# Designing an antibody against ZapA

The target is the cell division protein ZapA from Bacteroidales, or possibly one domain of it. The antibody Fv sits on a mostly helical site that mixes charged and hydrophobic side chains.

Target sequence: MKDKLNITIRIAELPPFALQIDRKEEEMIRNAEYNVNKLWRTWRQRFTDKSSTEVLGMVAFQFAKLFTVLNRQADETVAVLDRFERQLDSLLLDIDALGSGGSMPPSDADKRP

Starting antibody: VH: EVQLVQSGAEVKKPGESLRISCKGSGYTFTDYDLEWVRQMPGKGLEWMGDIYPPKSYTNYSPSFQGHVTISADKSISTAYLQWSSLKASDTAMYYCARLIPDSKNVEQYWGQGTLVTVSS VL: DIVMTQTPLSLPVTPGEPASISCKSSQSLQILVDDIAFLTWYLQKPGQSPQLLIYWESTRASGVPDRFSGSGSGTDFTLKISRVEAEDVGVYYCQNDFLFFQTFGQGTKLEIK

Structure prediction before any mutation:
Amino acid sequence: MKDKLNITIRIAELPPFALQIDRKEEEMIRNAEYNVNKLWRTWRQRFTDKSSTEVLGMVAFQFAKLFTVLNRQADETVAVLDRFERQLDSLLLDIDALGSGGSMPPSDADKRP
Amino acid sequence: EVQLVQSGAEVKKPGESLRISCKGSGYTFTDYDLEWVRQMPGKGLEWMGDIYPPKSYTNYSPSFQGHVTISADKSISTAYLQWSSLKASDTAMYYCARLIPDSKNVEQYWGQGTLVTVSS
Amino acid sequence: DIVMTQTPLSLPVTPGEPASISCKSSQSLQILVDDIAFLTWYLQKPGQSPQLLIYWESTRASGVPDRFSGSGSGTDFTLKISRVEAEDVGVYYCQNDFLFFQTFGQGTKLEIK
């Protein structure tokens, strides 16, 4: 059985909020909380003329931008793996056709097709 | 005045464990992130990771993820860098530092460094 | 990851002459268009810990002489020393302070020739 945890998250100066999470997710969720707050603390020191909420908005946009880039990269990796998998399947079908058909393919002496 | 005082030099063999320390004083230890930086002999500075002591939240550089552990004991204002199994390539100077400024103090503070030598 | 590239790696200088060190980042270090970048310069004197010279691209740290200046754009940064003194010997590093993963340049060793 998977264990559940109730944890509290505090982002910037907002009121804390509760989550129920899987125990195995706790480290990742704590790292996410830390990363948001670290960026917010860093940027609020530079942007002293902006409110806490405005700086948090800038942080939220930065993470959305990072997510968009990573998601695009993941889609590209899946496409490469799918293409490779189709190439393997095609090769296996060609091997089966050669064995069942009994015909010999043309030799390389024919040059290119 | 803010000080970061690191533990003394270490001489170790490959495969041994090690924990080095960084004690903060002159400030509220739990208010600031603390960073670890490696400098291999004759080489430049490399950021290893950081910790936020109140919650012991950590980040690691990808190069060090899984190889080192960063921790803290806030009751004694001390951060740690730990290896479970040292490699010869871990021979380096290791600095702790408080790099991120606050609105009152934009200064940075660096420990004196801990030299770790790993050789057979 | 943001790669920081410094040039030159070695810089022999006659005392009293100017010096200039370049640092280039693989990504922009600016959050807002035409705002200052999260770029930091350090000096590490022989046998010492690094010390802060410039933060936020161009702001001198406390106690740093005004012969040191920083400038740049989103990806190209310059540290200038208007007149090099014997006490300026050491290795200079740039660092991005933009994201929660930080990176340093390779260092520039400044020597008196």

Numbering is sequential along each chain. Initially, the heavy chain surrounds ZapA's Y34 and forms salt bridges with its K38 and R41, while the light chain covers the target's W43, F47 and M58. All structures and outcomes here are computed, not measured. Each design modifies the best so far, called the reference.

1. What happens with heavy-chain I100→V and light-chain I31→M? The modelled interaction gets stronger, and this design becomes the reference. The shorter valine keeps ZapA's T42 but leaves K38, while methionine keeps W43 but leaves F47 and M58. Those losses do not explain the gain. It may come from a shifted pose, in which heavy-chain D33 rests against target K38 and light-chain I36 against F47.

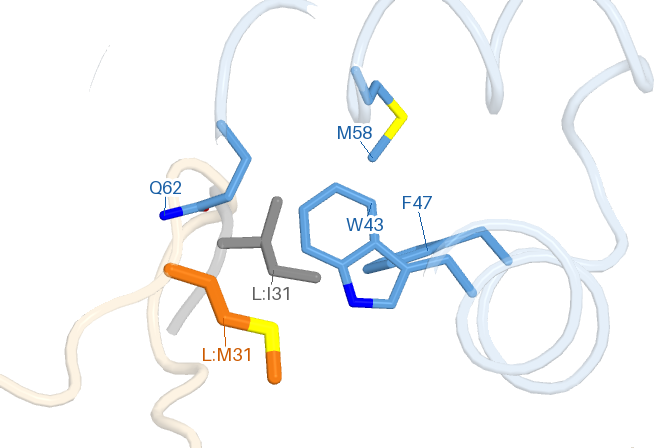
Light-chain I31→M near ZapA's W43, F47 and M58, with the old side chain gray, the new one orange and target residues blue. In every panel, a dashed line is a polar contact in that particular model; only those that persist from model to model count as bonds in the text.

2. How do heavy-chain Y57→W and K104→L fare? They give a poorer predicted binder, so the reference stays. In CDR-H2, tryptophan still lies against ZapA's E33 and Y34, but lacks tyrosine's hydrogen bond to E33 and its contact with R30, a plausible cost. Heavy-chain position 104 has no lasting target contact either way.

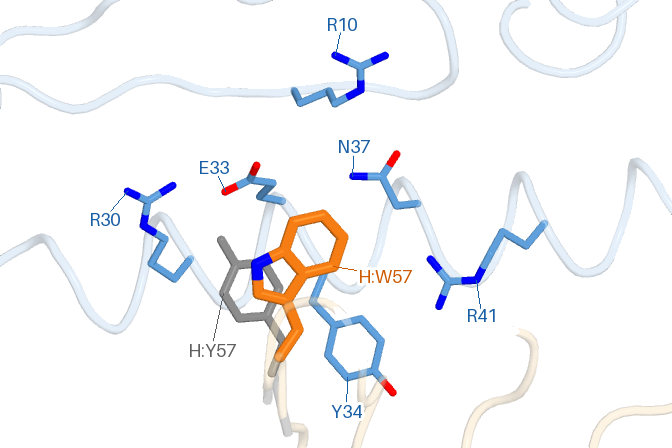
Heavy-chain Y57→W beside ZapA's R30, E33 and Y34.

3. What if heavy-chain Y57→W comes with heavy-chain K55→Y and light-chain V33→F? This design is expected to be a stronger binder, and all three substitutions carry forward. Tyrosine meets ZapA's R10, which the like-charged lysine did not engage. Tryptophan again gives up R30 and the E33 hydrogen bond, but now adds R10 and N37. In CDR-L1, phenylalanine exchanges valine's contact with F47 for the target's W43, M58 and F61, a hydrophobic patch suited to a ring. No single substitution can be credited.

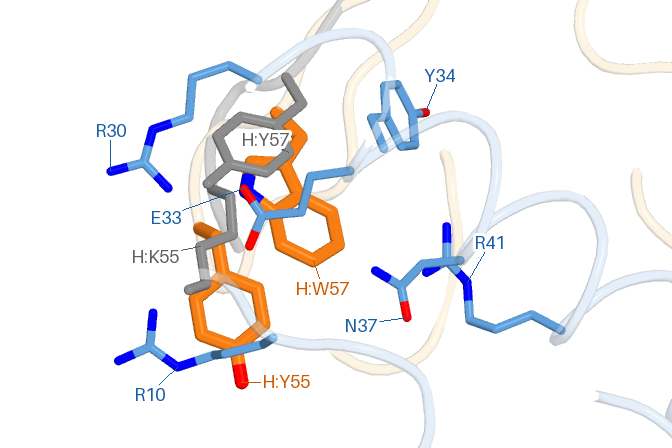
Heavy-chain Y57→W and K55→Y near ZapA's R10, E33, Y34 and N37.

4. Do light-chain L32→M and F100→Y help? The modelled interaction gets weaker, and both are dropped. Methionine keeps ZapA's F61 and K65 but loses Q62, while tyrosine touches N35 and F63 as phenylalanine did. Some of the cost may lie further away, since heavy-chain D33 and N59 lose their hydrogen bonds to target Y34 and N35.

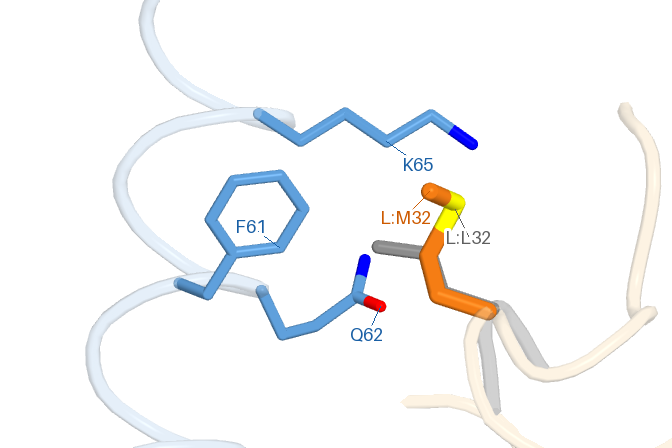
Light-chain L32→M beside ZapA's F61, Q62 and K65.

5. What about heavy-chain D33→S with light-chain F98→Q and F100→Y? The result is a much poorer predicted binder, leaving the reference in place. Serine preserves the hydrogen bond to ZapA's Y34, but loses the packing against Y34 and K38 and, being uncharged, the R41 salt bridge. Glutamine gives up faint contacts with target W43 and Q62, and tyrosine loses F63. The missing charge pair probably contributes.

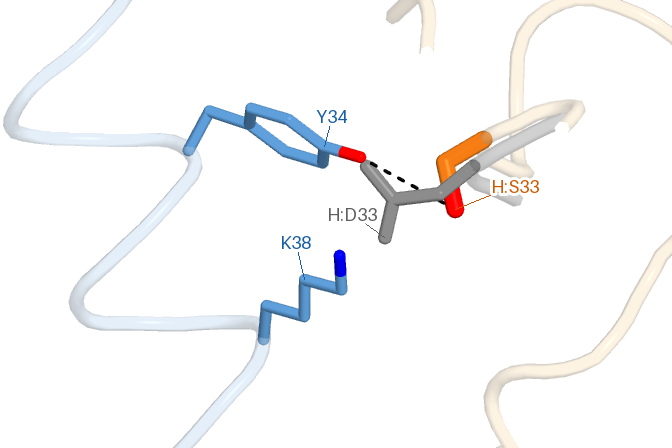
Heavy-chain D33→S near ZapA's Y34 and K38, with the old binder laid onto the new pose.

6. Where do heavy-chain P54→E and D102→G, plus light-chain L99→F, lead? They yield a better predicted binder, which becomes the reference. In CDR-L3, leucine reached only ZapA's L39, whereas the larger phenylalanine also reaches Q62, F63 and L66. Heavy-chain position 54 still has no stable target contact, and 102 still grazes Q45. The added packing may explain the gain, though it is not tested alone. Meanwhile, heavy-chain W57 and V100 let go of target R10 and T42.

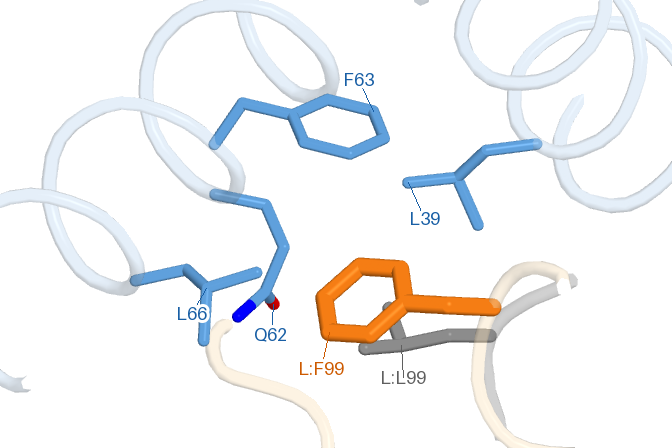
Light-chain L99→F among ZapA's L39, Q62, F63 and L66.

7. How does heavy-chain N59→F do alongside light-chain I36→E and F100→T? This design is expected to be a far weaker binder and is set aside. The new phenylalanine touches ZapA's N31 and Y34 but cannot reproduce asparagine's hydrogen bond to N35. The small threonine only skims N35, and glutamate loses a marginal contact with R46. Loosening the hold on target N35 from both chains may be the problem.

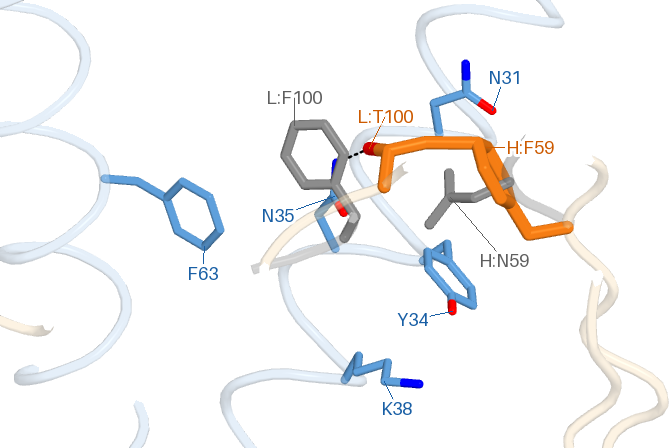
Heavy-chain N59→F and light-chain F100→T around ZapA's N31, Y34 and N35.

8. What do heavy-chain V100→A and P101→I change? Predicted binding is about the same, and the reference stays. Neither valine nor alanine holds a target contact here, and isoleucine brushes ZapA's T42 where proline brushed Q45. These CDR-H3 positions seem to contribute little directly.

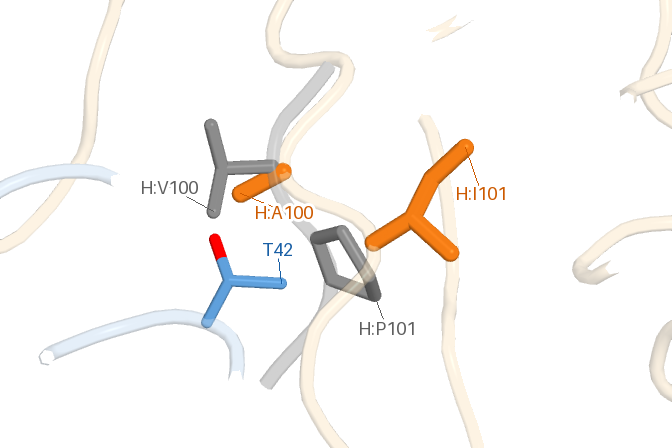
Heavy-chain P101→I and V100→A near ZapA's T42.

9. What follows from heavy-chain W57→V with light-chain M31→T and F98→H? The modelled interaction gets much weaker, so none is kept. Valine touches ZapA's N31 and Y34 but loses N37 and E33, including a hydrogen bond that tryptophan makes to E33 in the current reference. Threonine retains target W43, while histidine loses a faint Q62 contact. Heavy-chain D33 also switches its salt bridge from R41 to K38, and heavy-chain D50 leaves Y34, suggesting a wider disturbance.

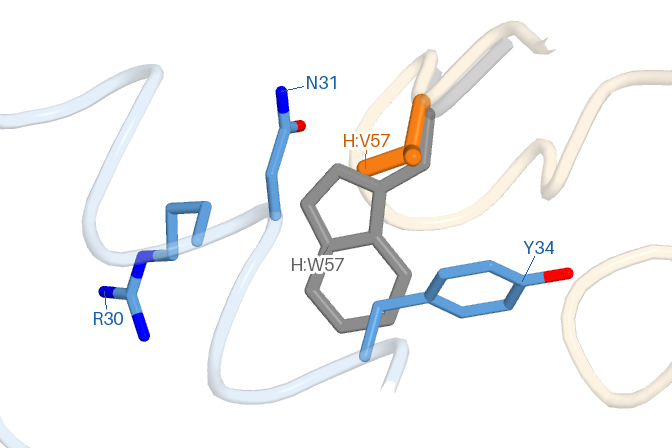
Heavy-chain W57→V near ZapA's R30, N31 and Y34, with the old binder overlaid on the new pose.

10. Do heavy-chain D33→E and light-chain D34→E and Q102→I make a difference? They produce a poorer predicted binder, and the reference holds. Both glutamates preserve their salt bridges, to ZapA's R41 and R46 respectively. However, the longer heavy-chain acid loses the hydrogen bond to target Y34 while gaining contact with K38, and isoleucine loses glutamine's light touch on K38. Geometry may matter here as well as charge.

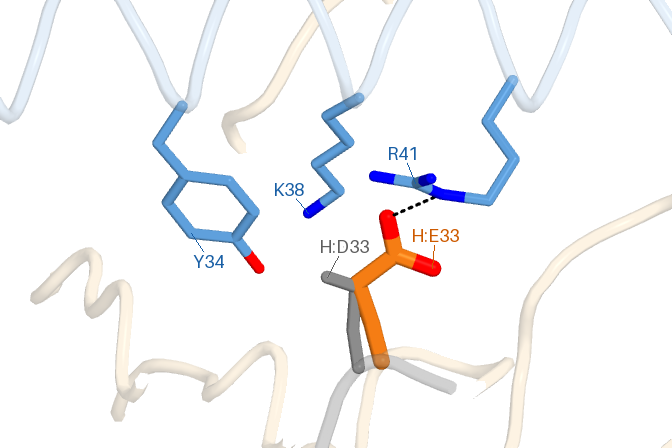
Heavy-chain D33→E beside ZapA's Y34, K38 and R41.

11. How about heavy-chain Y52→M with light-chain L32→I and F33→L? This is a far poorer predicted binder and is discarded. In the reference, the tyrosine lies against ZapA's Y34 and R41, and the light-chain pair covers W43, M58, F61, Q62 and K65. Removing two rings could undermine both patches, but the new complex is too uncertain to say which contacts survive.

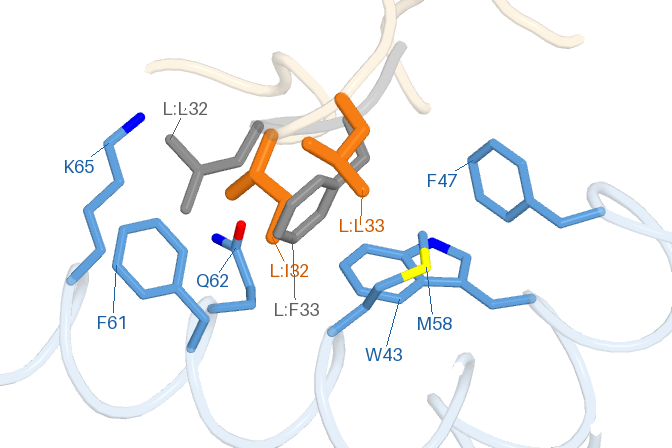
Light-chain L32→I and F33→L with ZapA's W43, M58, F61 and Q62.

12. What is the effect of light-chain I36→L, F38→H and F100→G? The design is expected to be a weaker binder and is not adopted. Leucine grazes ZapA's R46 as isoleucine did. The more polar histidine only skims T42 and W43, where phenylalanine pressed against L39 and W43, and glycine has no side chain to cover N35. New contacts elsewhere, including a salt bridge from heavy-chain D33 to target K38, apparently fail to compensate.

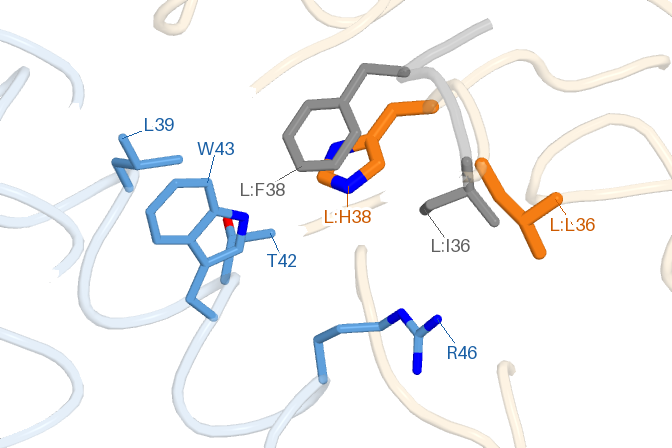
Light-chain F38→H and I36→L near ZapA's L39, T42, W43 and R46.

13. What comes of heavy-chain S103→L with light-chain I36→E and F99→I? The modelled interaction is essentially unchanged, so the reference remains. Leucine trades serine's hydrogen bond to ZapA's Q45 for packing against Q45 and R46. Glutamate loses a slight R46 contact, and the new isoleucine keeps only L39. Gains may offset losses, or the ring at light-chain 99 may matter less than its contacts suggest.

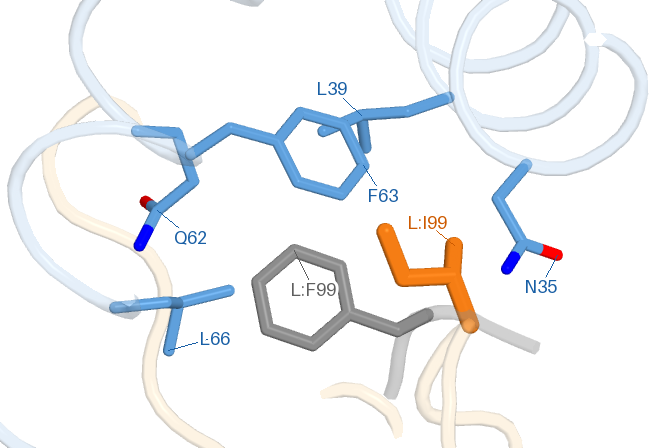
Light-chain F99→I among ZapA's L39, Q62, F63 and L66.

14. How do heavy-chain N59→T and light-chain F100→Y compare with the reference? Together they make a much poorer predicted binder, and neither is retained. Threonine still touches ZapA's Y34 but loses the hydrogen bond to N35, while tyrosine keeps phenylalanine's contact with N35. The lost bond is a likely cause, although every design containing light-chain F100→Y has fared worse.

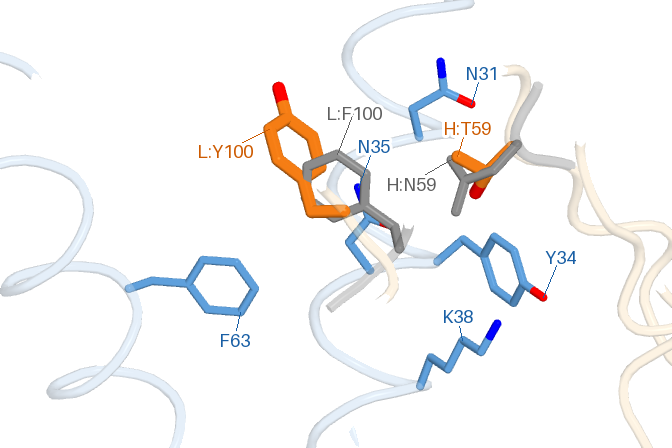
Light-chain F100→Y and heavy-chain N59→T around ZapA's Y34, N35 and F63.

The best overall is design 6, a far better predicted binder than the start, with an interface modelled at moderate confidence. It carries heavy-chain P54→E, K55→Y, Y57→W, I100→V and D102→G, plus light-chain I31→M, V33→F and L99→F.

Final antibody: VH: EVQLVQSGAEVKKPGESLRISCKGSGYTFTDYDLEWVRQMPGKGLEWMGDIYPEYSWTNYSPSFQGHVTISADKSISTAYLQWSSLKASDTAMYYCARLVPGSKNVEQYWGQGTLVTVSS VL: DIVMTQTPLSLPVTPGEPASISCKSSQSLQMLFDDIAFLTWYLQKPGQSPQLLIYWESTRASGVPDRFSGSGSGTDFTLKISRVEAEDVGVYYCQNDFFFFQTFGQGTKLEIK

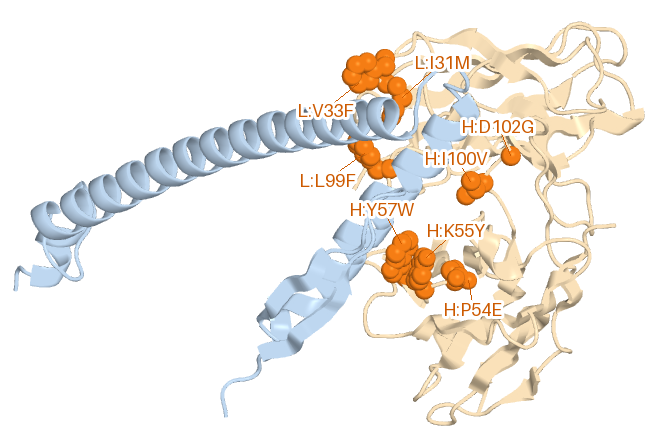
The final complex, with ZapA pale blue, the antibody pale orange and side chains that differ from the start as orange spheres.

So what does ZapA want from a binder? Because substitutions came in groups, preferences at single positions are inferences. Around the target's Y34, N35, K38 and R41, the predictions favor short polar side chains: heavy-chain D33 and D50 for salt bridges and hydrogen bonds, and heavy-chain N59 for its bond to N35. Aromatic heavy-chain Y52, Y55 and W57 extend that surface toward target R10 and E33.

On the light chain, the predictions favor hydrophobic bulk. Its L32, F33 and F38 cover the target's L39, W43, M58 and F61, and its F100 rests against N35. Light-chain F99 adds packing, though a design with isoleucine there does about as well, and light-chain D34 pairs with target R46.

The predictions disfavor designs that replace heavy-chain D33 or N59, alter light-chain L32 or F100, or shrink the aromatic side chains at heavy-chain 52 and 57 or light-chain 33 and 38. Heavy-chain 100 and 101 appear to leave more room for variation.